# Reading a Binder Against a Bacterial Deacetylase, One Mutation at a Time

Our target is 1D-myo-inositol 2-acetamido-2-deoxy-alpha-D-glucopyranoside deacetylase, a bacterial enzyme. Our binder is a minibinder of 83 residues built from helices, and two of them do the touching.

Target sequence: MLERSIIISAHPDDEVLWFSSILDKVDGVVVCFLDCKSKSVWGPGRKRSLSDYPLRNISCLEIDESETFNGADWKNPVITKIGLEISNKNVSDKKYQENYVKLREGLRSKLMGCYNVFTHNPWGEYGHEDHIQIYRVVKELQTEIKFNLWFTNYCSNRSVNLMLRYISGFDSEYVTLKTNKILASSIKNLYLKNRCWTWYDDWEWFNEESFMEDKSSQERFHAYGHIFPLNLIKVEY

Starting binder sequence: MSESEKLIEILIKVLEALQDYRNNGGDPEELAKKLKKIADEIDDEEVKKKLNEFLKEGGNPFNHKAVYSLISFMMKKILKLKQ

This is the structural model for those sequences.
């Protein structure tokens, strides 16, 4: 199994959407966010789902989500220390800024003693500002704590533009694993029962997913013509 | 539409075609036809040439070296245009 390994994921459902291949193989799963103040049903539903979760090693930091989805300029994304610049004038970035500190404080103890950390990719899978923030927090903590960092292979038409800035790392080491569709379906039904499944009802998991090691944890080697496999998802924004 | 935006659309089409074949299987000749239609949409002569070279070598999505050469070339070209 994946000894001394942990998943760091953003919202309840992200752990099963993007990490189902390793979800039952890691020592721990951390979900960072719980409540969404603008969606009163989600917080309680997520708490019930995590309480009834079919795996023992899940925990939650109970941080309010930032509510900044779609807040960045995805045509011309601006990377900042804390994630992406939130440029939409109708979207407050106050929680997004506060969450950076809360995430750093809450994740530090979770990452101590881990050998392999699996988290969101730097372009946020389908382009979610909170996913990018989590990657950046974990990356910052890697400067203080020794672990190998791995990120997911999901992307979308929105996130490809930002993903291209990371192309120099695509010759890094990666692993490809079968998604756990039976477990994932069971967990999806748990979230649906509790009215907090926020993804597509007709979502079908890919047959495989991949995790690539972030190069800052190892010396680079020349690729031998492999490309990090990508799971391109279609999302309506 | 900018030159880089056009190439991003092309990149997405190529990735979708290769992904659909990898995940669902299918007829290699149908994949090659799809990639050739995509090549005909490319205005950038160097990118068009690179995709046609991939097709000339068999268009095999399991030839990792050939796929890497094609995709990395397209990505680097797009990145340069955005600078």
């Amino acid at each position: 199994m994946l000894e001394r390994s942990i998943i760091i994921s953003a919202h309840p459902d992200d752990e099963v959407l993007w990490f189902s291949s390793i979800l039952d193989k890691v020592d721990g799963v951390v979900v960072c966010f719980l409540d969404c103040k603008s969606k009163s049903v989600w917080g309680p539903g997520r708490k019930r789902s995590l309480s009834d979760y079919p795996l023992r090693n899940i925990s939650c930091l109970e941080i309010d989500e930032s509510e900044t989805f779609n807040g960045a300029d995805w045509k011309n994304p601006v990377i900042t220390k804390i994630g992406l610049e939130i440029s939409n004038k109708n979207v407050s970035d106050k929680k997004y800024q506060e969450n950076y500190v809360k995430l750093r404080e809450g994740l530090r103890s979770k990452l101590m003693g881990c050998y392999n950390v699996f988290t969101h990719n730097p372009w946020g899978e389908y382009g979610h500002e909170d996913h990018i923030q989590i990657y950046r927090v974990v990356k910052e903590l890697q400067t203080e704590i020794k672990f190998n960092l791995w990120f997911t292979n999901y992307c979308s038409n929105r996130s490809v533009n930002l993903m291209l800035r990371y192309i120099s790392g695509f010759d890094s080491e990666y692993v490809t694993l079968k998604t756990n569709k039976i477990l994932a379906s069971s967990i999806k039904n748990l979230y649906l029962k509790n009215r907090c499944w926020t993804w597509y009802d007709d979502w079908e998991w890919f047959n495989e997913e991949s995790f690539m090691e972030d190069k800052s944890s190892q010396e680079r080697f020349h690729a031998y013509g492999h490309i990090f496999p990508l799971n391109l998802i279609k999302v309506e924004y | 539409m900018s030159e880089s935006e056009k190439l991003i659309e092309i990149l997405i089409k190529v990735l979708e075609a290769l992904q659909d074949y990898r995940n669902n299987g299918g007829d290699p000749e149908e994949l090659a036809k799809k990639l050739k239609k995509i090549a005909d949409e490319i205005d950038d002569e160097e990118v068009k040439k690179k995709l046609n070279e991939f097709l000339k070598e068999g268009g095999n999505p399991f030839n990792h070296k050939a796929v890497y050469s094609l995709i990395s070339f397209m990505m680097k070209k797009i990145l340069k245009l955005k600078q």

How does this starting design sit? Helix 1 of the binder lays I8 on the target's L164, I12 on its N157, and E16 on its L232. Q19 packs on target F206 and L232, and its side chain hydrogen-bonds to the backbone of L232. Helix 4 runs alongside: Y68 covers target G225, H226 and I227, I71 meets I227, M75 reaches L164 and I167, I78 also meets L164, and K82 hydrogen-bonds to N161. K65 pairs with G225, backbone to backbone. The patch is mostly greasy, with polar backbone at its edges.

Nothing here has been tried at the bench: structures and outcomes alike are computed. Each trial mutates the best design so far, which we call the template.

## I8Y and N23L

What happens to predicted binding if we go with I8Y and N23L? In the template, I8 packs on target L164, while N23, further along helix 1, makes only slight contact with target F206 and N207.

Binding is predicted to get much weaker, and the template stays. The model finds no placement it trusts, so there are no new contacts to read. Tyrosine is bulkier and more polar than isoleucine, which may suit L164 poorly, but the two mutations can't be separated.

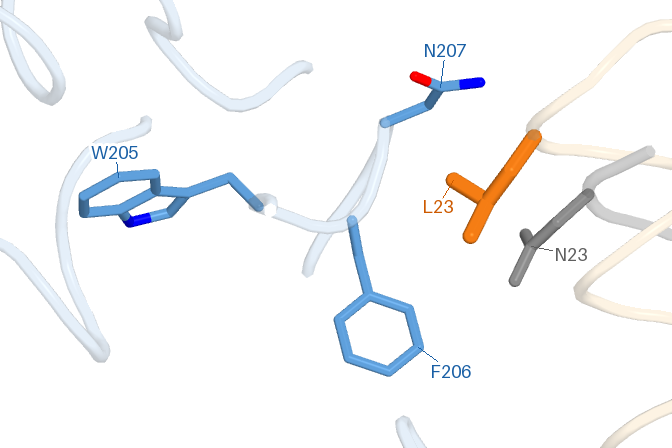
Close-up of N23L, with the old side chain gray, the new one orange, and target residues W205, F206 and N207 blue. Throughout, dashed lines are the polar contacts of just the one model drawn; the text follows the consensus of the predictions, so the two can differ.

## I8E and K37E

Sort I8E with K37E into one of three predicted bins: stronger binder, weaker binder, or no change. I8 still has target L164 to cover; K37, on helix 2, has no steady contact with the target.

Weaker binder, by prediction, so the template stays. E8 makes only slight contact with target N161 and L164, though the backbone of N23 gains a hydrogen bond to N207. A likely reason is that a charged side chain is a poor partner for a leucine.

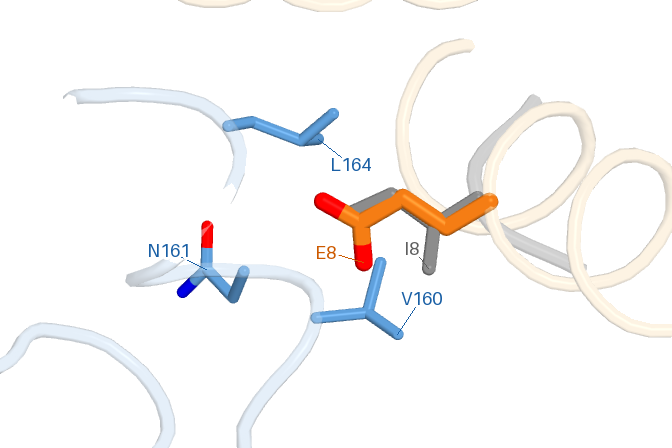
Close-up of I8E, with target residues V160, N161 and L164.

## E16L and Q19N

Would one expect the E16L, Q19N variant to be predicted a weaker binder than the template? E16 lies against target L232. Q19 packs on F206 and L232 and hydrogen-bonds to the backbone of L232.

No; better binding is predicted, and this variant becomes the template. L16 still packs on L232, now joined there by the binder's I12 and L15. N19 keeps F206, and its side chain now bonds to the backbone of L230. The backbone of N23 also bonds to N207. Leucine against leucine plausibly suits this spot better than a charge does, though Q19N may share the credit.

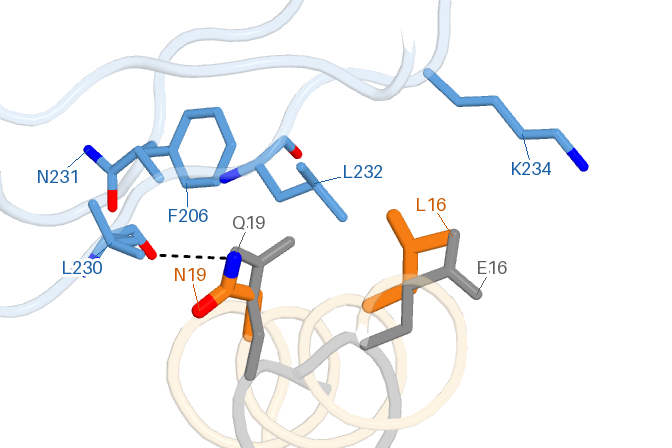
Close-up of Q19N and E16L, with target residues F206, L230, N231, L232 and K234.

## L11I and L79W

What happens to predicted binding if we go with L11I and L79W? L11, on helix 1, grazes target V160 and L164; L79, on helix 4, packs on L164.

It is expected to get much weaker, and the template holds. No trustworthy placement remains. Tryptophan is far larger than leucine and may not fit beside L164, but L11I came along with it, so the cause stays open.

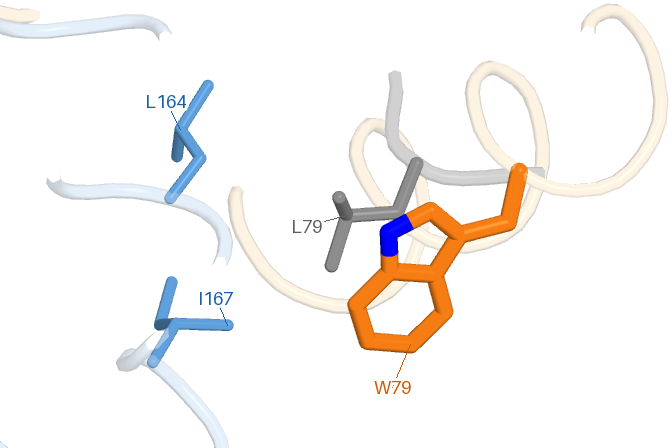
Close-up of L79W, with target residues L164 and I167.

## L16F and Y68W

Which predicted bin for L16F with Y68W: stronger, weaker, or no change? L16 packs on target L232, and Y68 covers target G225, H226 and I227.

Much weaker, the model predicts, and the template is kept. Yet the new side chains touch plenty: F16 reaches L232, I233 and K234, while W68 packs on F170, H226 and I227 and bonds to the backbone of H226. Elsewhere, I12 loses L232, N19 loses F206 and I71 loses I227. Perhaps the larger rings push neighbors out of place.

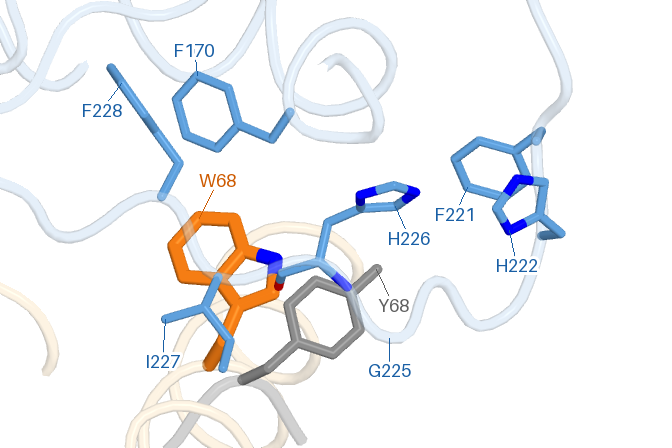
Close-up of Y68W, with target residues F170, F221, H222, G225, H226, I227 and F228.

## N23E, Y68D and M75I

Would one expect the N23E, Y68D, M75I variant to be predicted a weaker binder than the template? N23 now packs on target F206 and bonds to N207 through both backbone and side chain. Y68 covers G225, H226 and I227, and M75 fills in among M163, L164 and I167.

Yes, much weaker binding is predicted, and the template remains. The modelled placement is lost. Two new negative charges, one of them replacing an aromatic ring over I227, are a plausible cause, but three mutations share the blame.

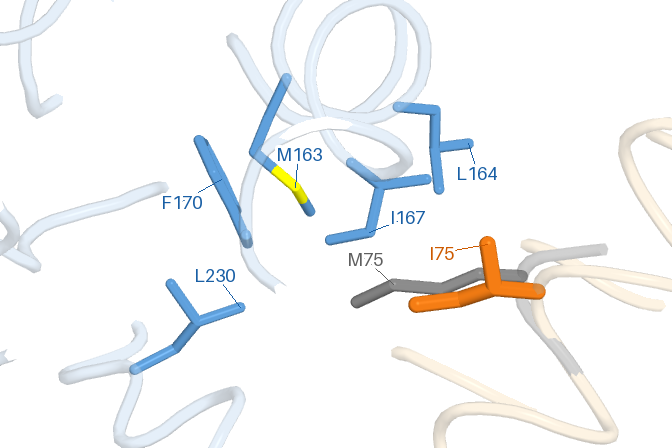
Close-up of M75I, with target residues M163, L164, I167, F170 and L230.

## R22V and L79K

What happens to predicted binding if we go with R22V and L79K? R22, near the end of helix 1, grazes target N207 and L230; L79 packs on L164.

The prediction is a large loss, so the template stands. Again, no confident placement survives. Setting lysine's charge against L164 is a likely problem, although R22V can't be cleared.

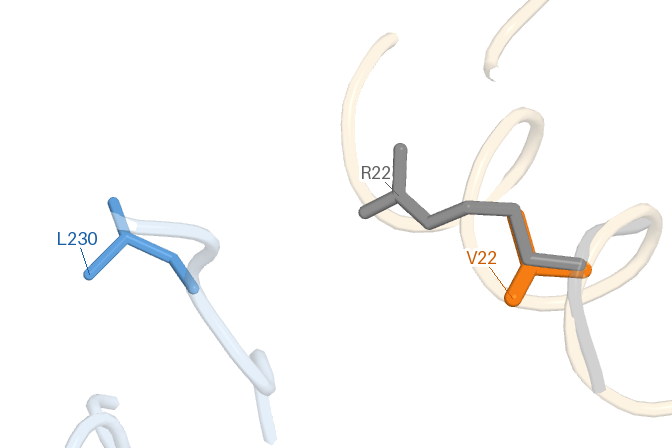
Close-up of R22V, laid onto the earlier design's pose, with target residue L230.

## L16A and N19Q

Sort L16A with N19Q by prediction: stronger binder, weaker binder, or no change? L16 packs on target L232; N19 packs on F206 and bonds to the backbone of L230.

Weaker binder, by prediction, and the template stays. A16 just grazes L232, and I12 and L15 lose that leucine too. Q19 packs on F206 and L232 and bonds to the backbone of L232, as glutamine did in the starting design. Alanine probably offers too little greasy surface here, with the glutamine's share unknown.

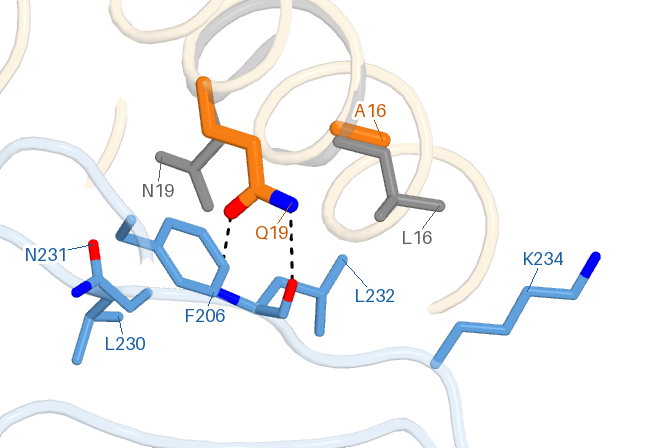
Close-up of N19Q and L16A, with target residues F206, L230, N231, L232 and K234.

## R22Y and Y68V

Is the R22Y, Y68V variant predicted to bind less well than the template? R22 grazes target N207 and L230, while Y68 spans G225, H226 and I227.

Yes, much weaker binding is predicted; the template is unchanged. Y22 finds no steady partner, and V68 keeps H226 and I227 but gives up G225. Valine is smaller and has no ring, so it may simply cover less.

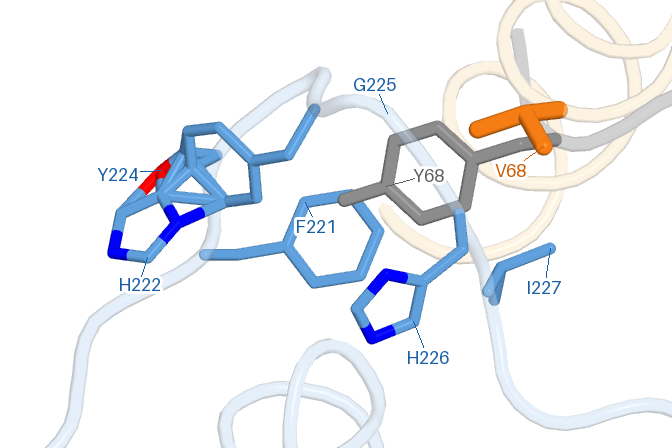
Close-up of Y68V, with target residues F221, H222, Y224, G225, H226 and I227.

## N23W and Y68S

What becomes of predicted binding with N23W and Y68S? N23 packs on target F206 and bonds to N207 through backbone and side chain; Y68 covers G225, H226 and I227.

It is predicted to weaken, and the template stays. W23 packs on E204, W205 and F206 but loses its bonds to N207. S68 keeps H226 and bonds to the backbone of I227. A small polar serine likely can't replace tyrosine's broad surface, and the lost N207 bonds may matter as well.

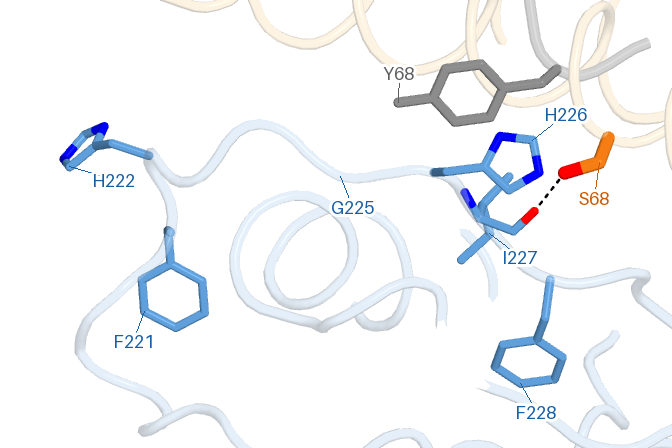
Close-up of Y68S, with target residues F221, H222, G225, H226, I227 and F228.

## N23R and K65E

Stronger, weaker, or no change predicted for N23R with K65E? N23 has its F206 packing and its N207 bonds; K65, on helix 4, has no steady target contact in this template.

Much weaker, by prediction, so the template is kept. R23 still packs on F206, and its backbone still bonds to N207, but its side chain turns to the backbone of E204. I12 also loses L232. The lost side-chain bond to N207 may contribute; K65E, which touches nothing steadily, can't be ruled out.

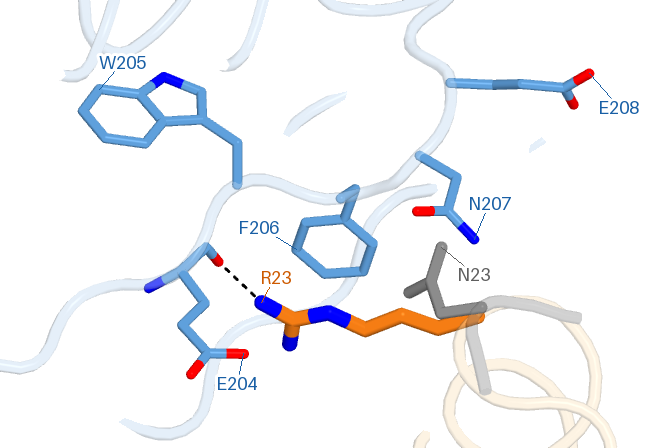
Close-up of N23R, with target residues E204, W205, F206, N207 and E208.

## P28L and K80E

Would one expect the P28L, K80E variant to be predicted a weaker binder than the template? P28 is on helix 2 and K80 on helix 4, and neither steadily touches the target.

No; better binding is predicted, and the variant becomes the template. L28 and E80 don't steadily touch the target either, so the contacts leave this gain unexplained.

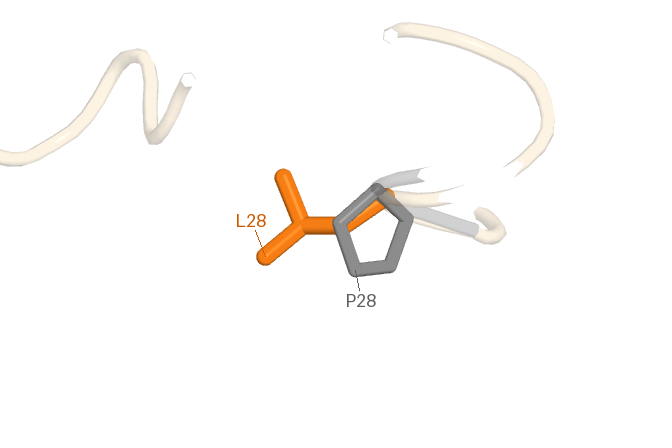
Close-up of P28L, with no target residue near enough to be drawn.

## I8A, V67I and Y68F

What happens to predicted binding if we go with I8A, V67I and Y68F? I8 packs on target L164, V67 on F228, and Y68, in this template's model, on H226 and F228.

A large drop is predicted, and the template stays. The model offers no reliable placement. Alanine leaves less greasy surface for L164, and phenylalanine lacks tyrosine's hydroxyl; either could matter, and the trial can't say which.

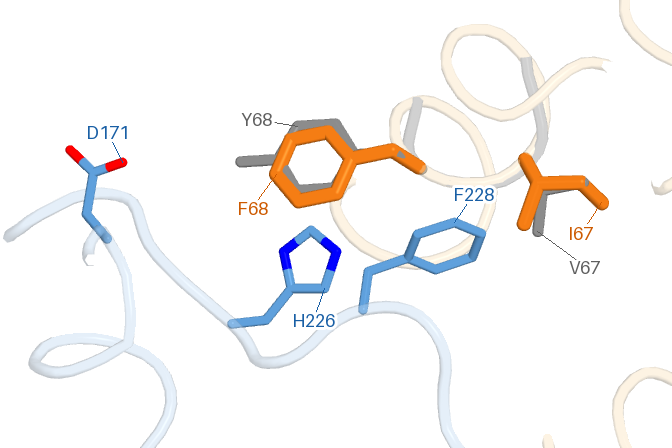
Close-up of Y68F and V67I, laid onto the earlier design's pose, with target residues D171, H226 and F228.

## I12T and K82G

Into which predicted bin goes I12T with K82G: stronger, weaker, or no change? I12 packs on target N157 and L232, and K82 hydrogen-bonds to N161.

Much weaker, the model predicts, and the template remains. The placement is lost. Threonine is smaller and more polar than isoleucine, and glycine has no side chain to reach N161, so both changes are suspects.

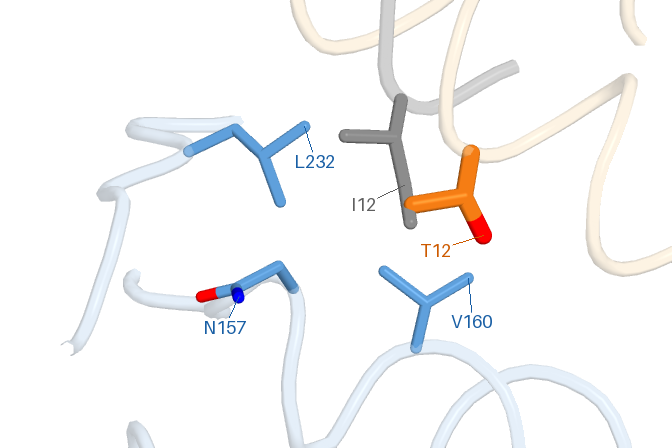
Close-up of I12T, with target residues N157, V160 and L232.

## L15I, K56R and S72G

Should we expect weaker predicted binding than the template's from L15I, K56R and S72G? L15 packs on target L230 and L232, K56 on helix 3 touches nothing steadily, and S72 on helix 4 grazes H226.

No, stronger binding is predicted, and this becomes the template. I15 keeps L232 but not L230, R56 still has no steady target contact, G72 grazes F221 and I227, and K82 loses its bond to N161. These contacts don't account for the gain.

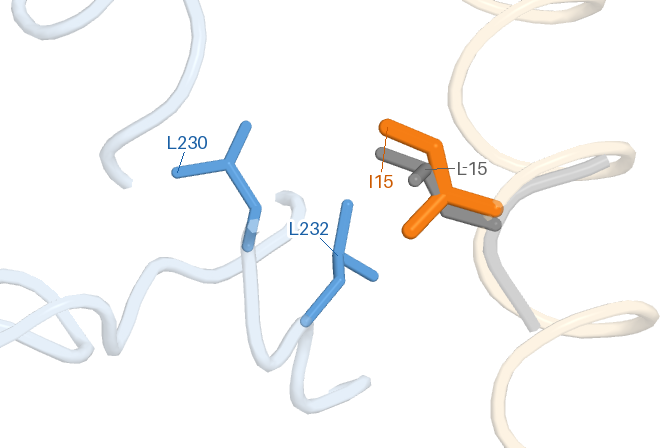
Close-up of L15I, with target residues L230 and L232.

## I8E, N23D and K82R

How does predicted binding fare with I8E, N23D and K82R? I8 packs on target V160 and L164, N23 holds F206 and N207, and K82 grazes N161.

It is predicted to fall sharply, so the template stays. D23 keeps every contact N23 had. E8 swaps the greasy pair for N161, and R82 bonds to the backbone of N161 but sits near the target's R165, a like charge. Losing greasy cover at position 8 is a reasonable suspect.

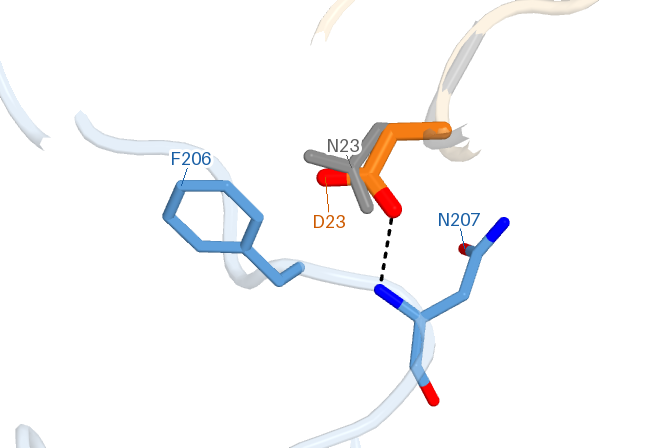
Close-up of N23D, with target residues F206 and N207.

## N19Q, N23Q and Y68N

Sort N19Q, N23Q and Y68N by prediction: stronger binder, weaker binder, or no change? N19 packs on target F206 and bonds to the backbone of L230, and N23 holds F206 and N207. Y68 now bonds to Y174 and packs on Y174, G225, I227 and P229.

Weaker binder, by prediction; the template holds. N68 keeps only I227. Q19 shifts its bond to the backbone of L232, while Q23 holds F206 and N207 and adds the backbone of W205. The lost aromatic surface at 68 is a plausible cause, though the other two mutations may contribute.

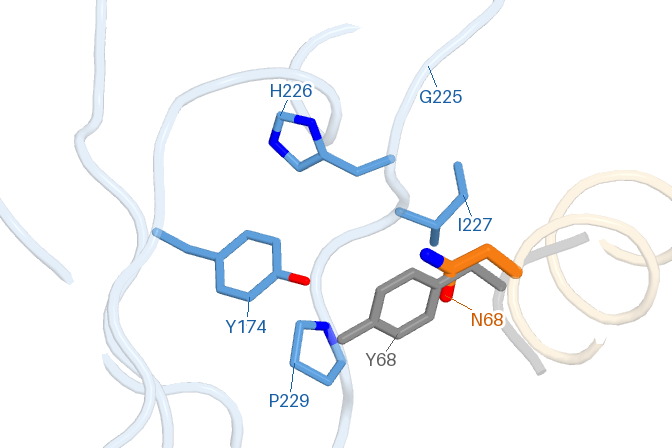
Close-up of Y68N, with target residues Y174, G225, H226, I227 and P229.

## K77R and K82R

Would one expect the K77R, K82R variant to be predicted a weaker binder than the template? K77, on helix 4, has no steady target contact, and K82 grazes N161.

No, comparable binding is predicted, and the template is kept. R77 still has no steady contact, and R82 gains a hydrogen bond to N161, while I8 loses V160 and Y68 loses I227. Both swaps preserve positive charge, which fits a small effect.

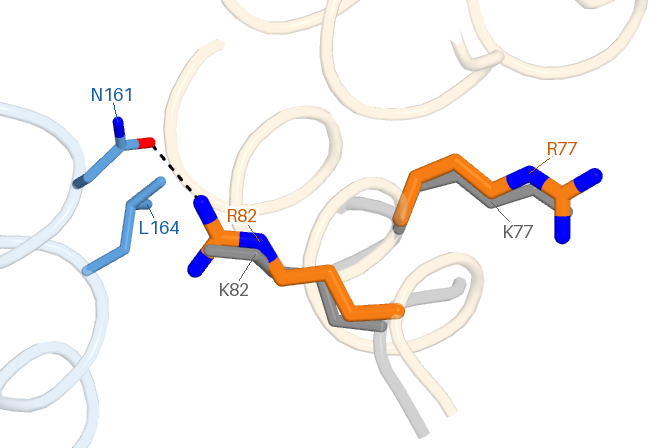
Close-up of K82R and K77R, with target residues N161 and L164.

## The design that comes out ahead

The best design is the template built from E16L and Q19N, then P28L and K80E, then L15I, K56R and S72G. It is predicted to bind far better than the start.

Final binder sequence: MSESEKLIEILIKVILALNDYRNNGGDLEELAKKLKKIADEIDDEEVKKKLNEFLREGGNPFNHKAVYSLIGFMMKKILELKQ

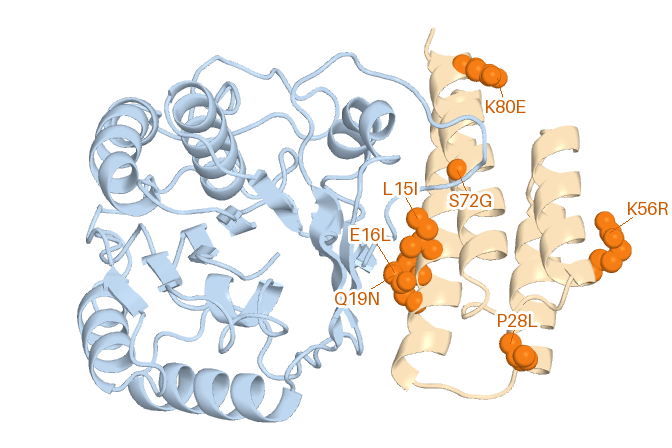
The whole final complex, target pale blue and binder pale orange, with side chains that differ from the start as orange spheres.

## What this target wants from a binder

The predictions favor a greasy stripe along helix 1. Position 8 faces target V160 and L164 and favors isoleucine: tyrosine, alanine and glutamate all came out worse, always with companions. Positions 12, 15 and 16 gather around L232, where medium-sized aliphatic side chains look best. At 16, both alanine and phenylalanine appeared in losing variants.

Toward the end of that helix, small polar side chains seem to serve better. N19 packs on F206 and reaches the backbone of L230. N23 holds F206 and N207, and none of its six replacements came through in a better variant, though none was tried alone. R22 is best left alone, on thinner evidence.

On helix 4, the predictions favor keeping tyrosine at 68, over the target's G225 and I227 and beside Y174. Six substitutes, including phenylalanine and tryptophan, all sat in variants predicted weaker, again never alone. M75 and L79 supply greasy cover around L164, and position 82 seems to accept lysine or arginine.

What do the predictions say to avoid? Charges facing L164, oversized rings where leucine fits, and small side chains where broad cover is needed. And keep one humbling point: two of the predicted gains came with mutations largely or wholly away from the target, which contacts alone don't explain.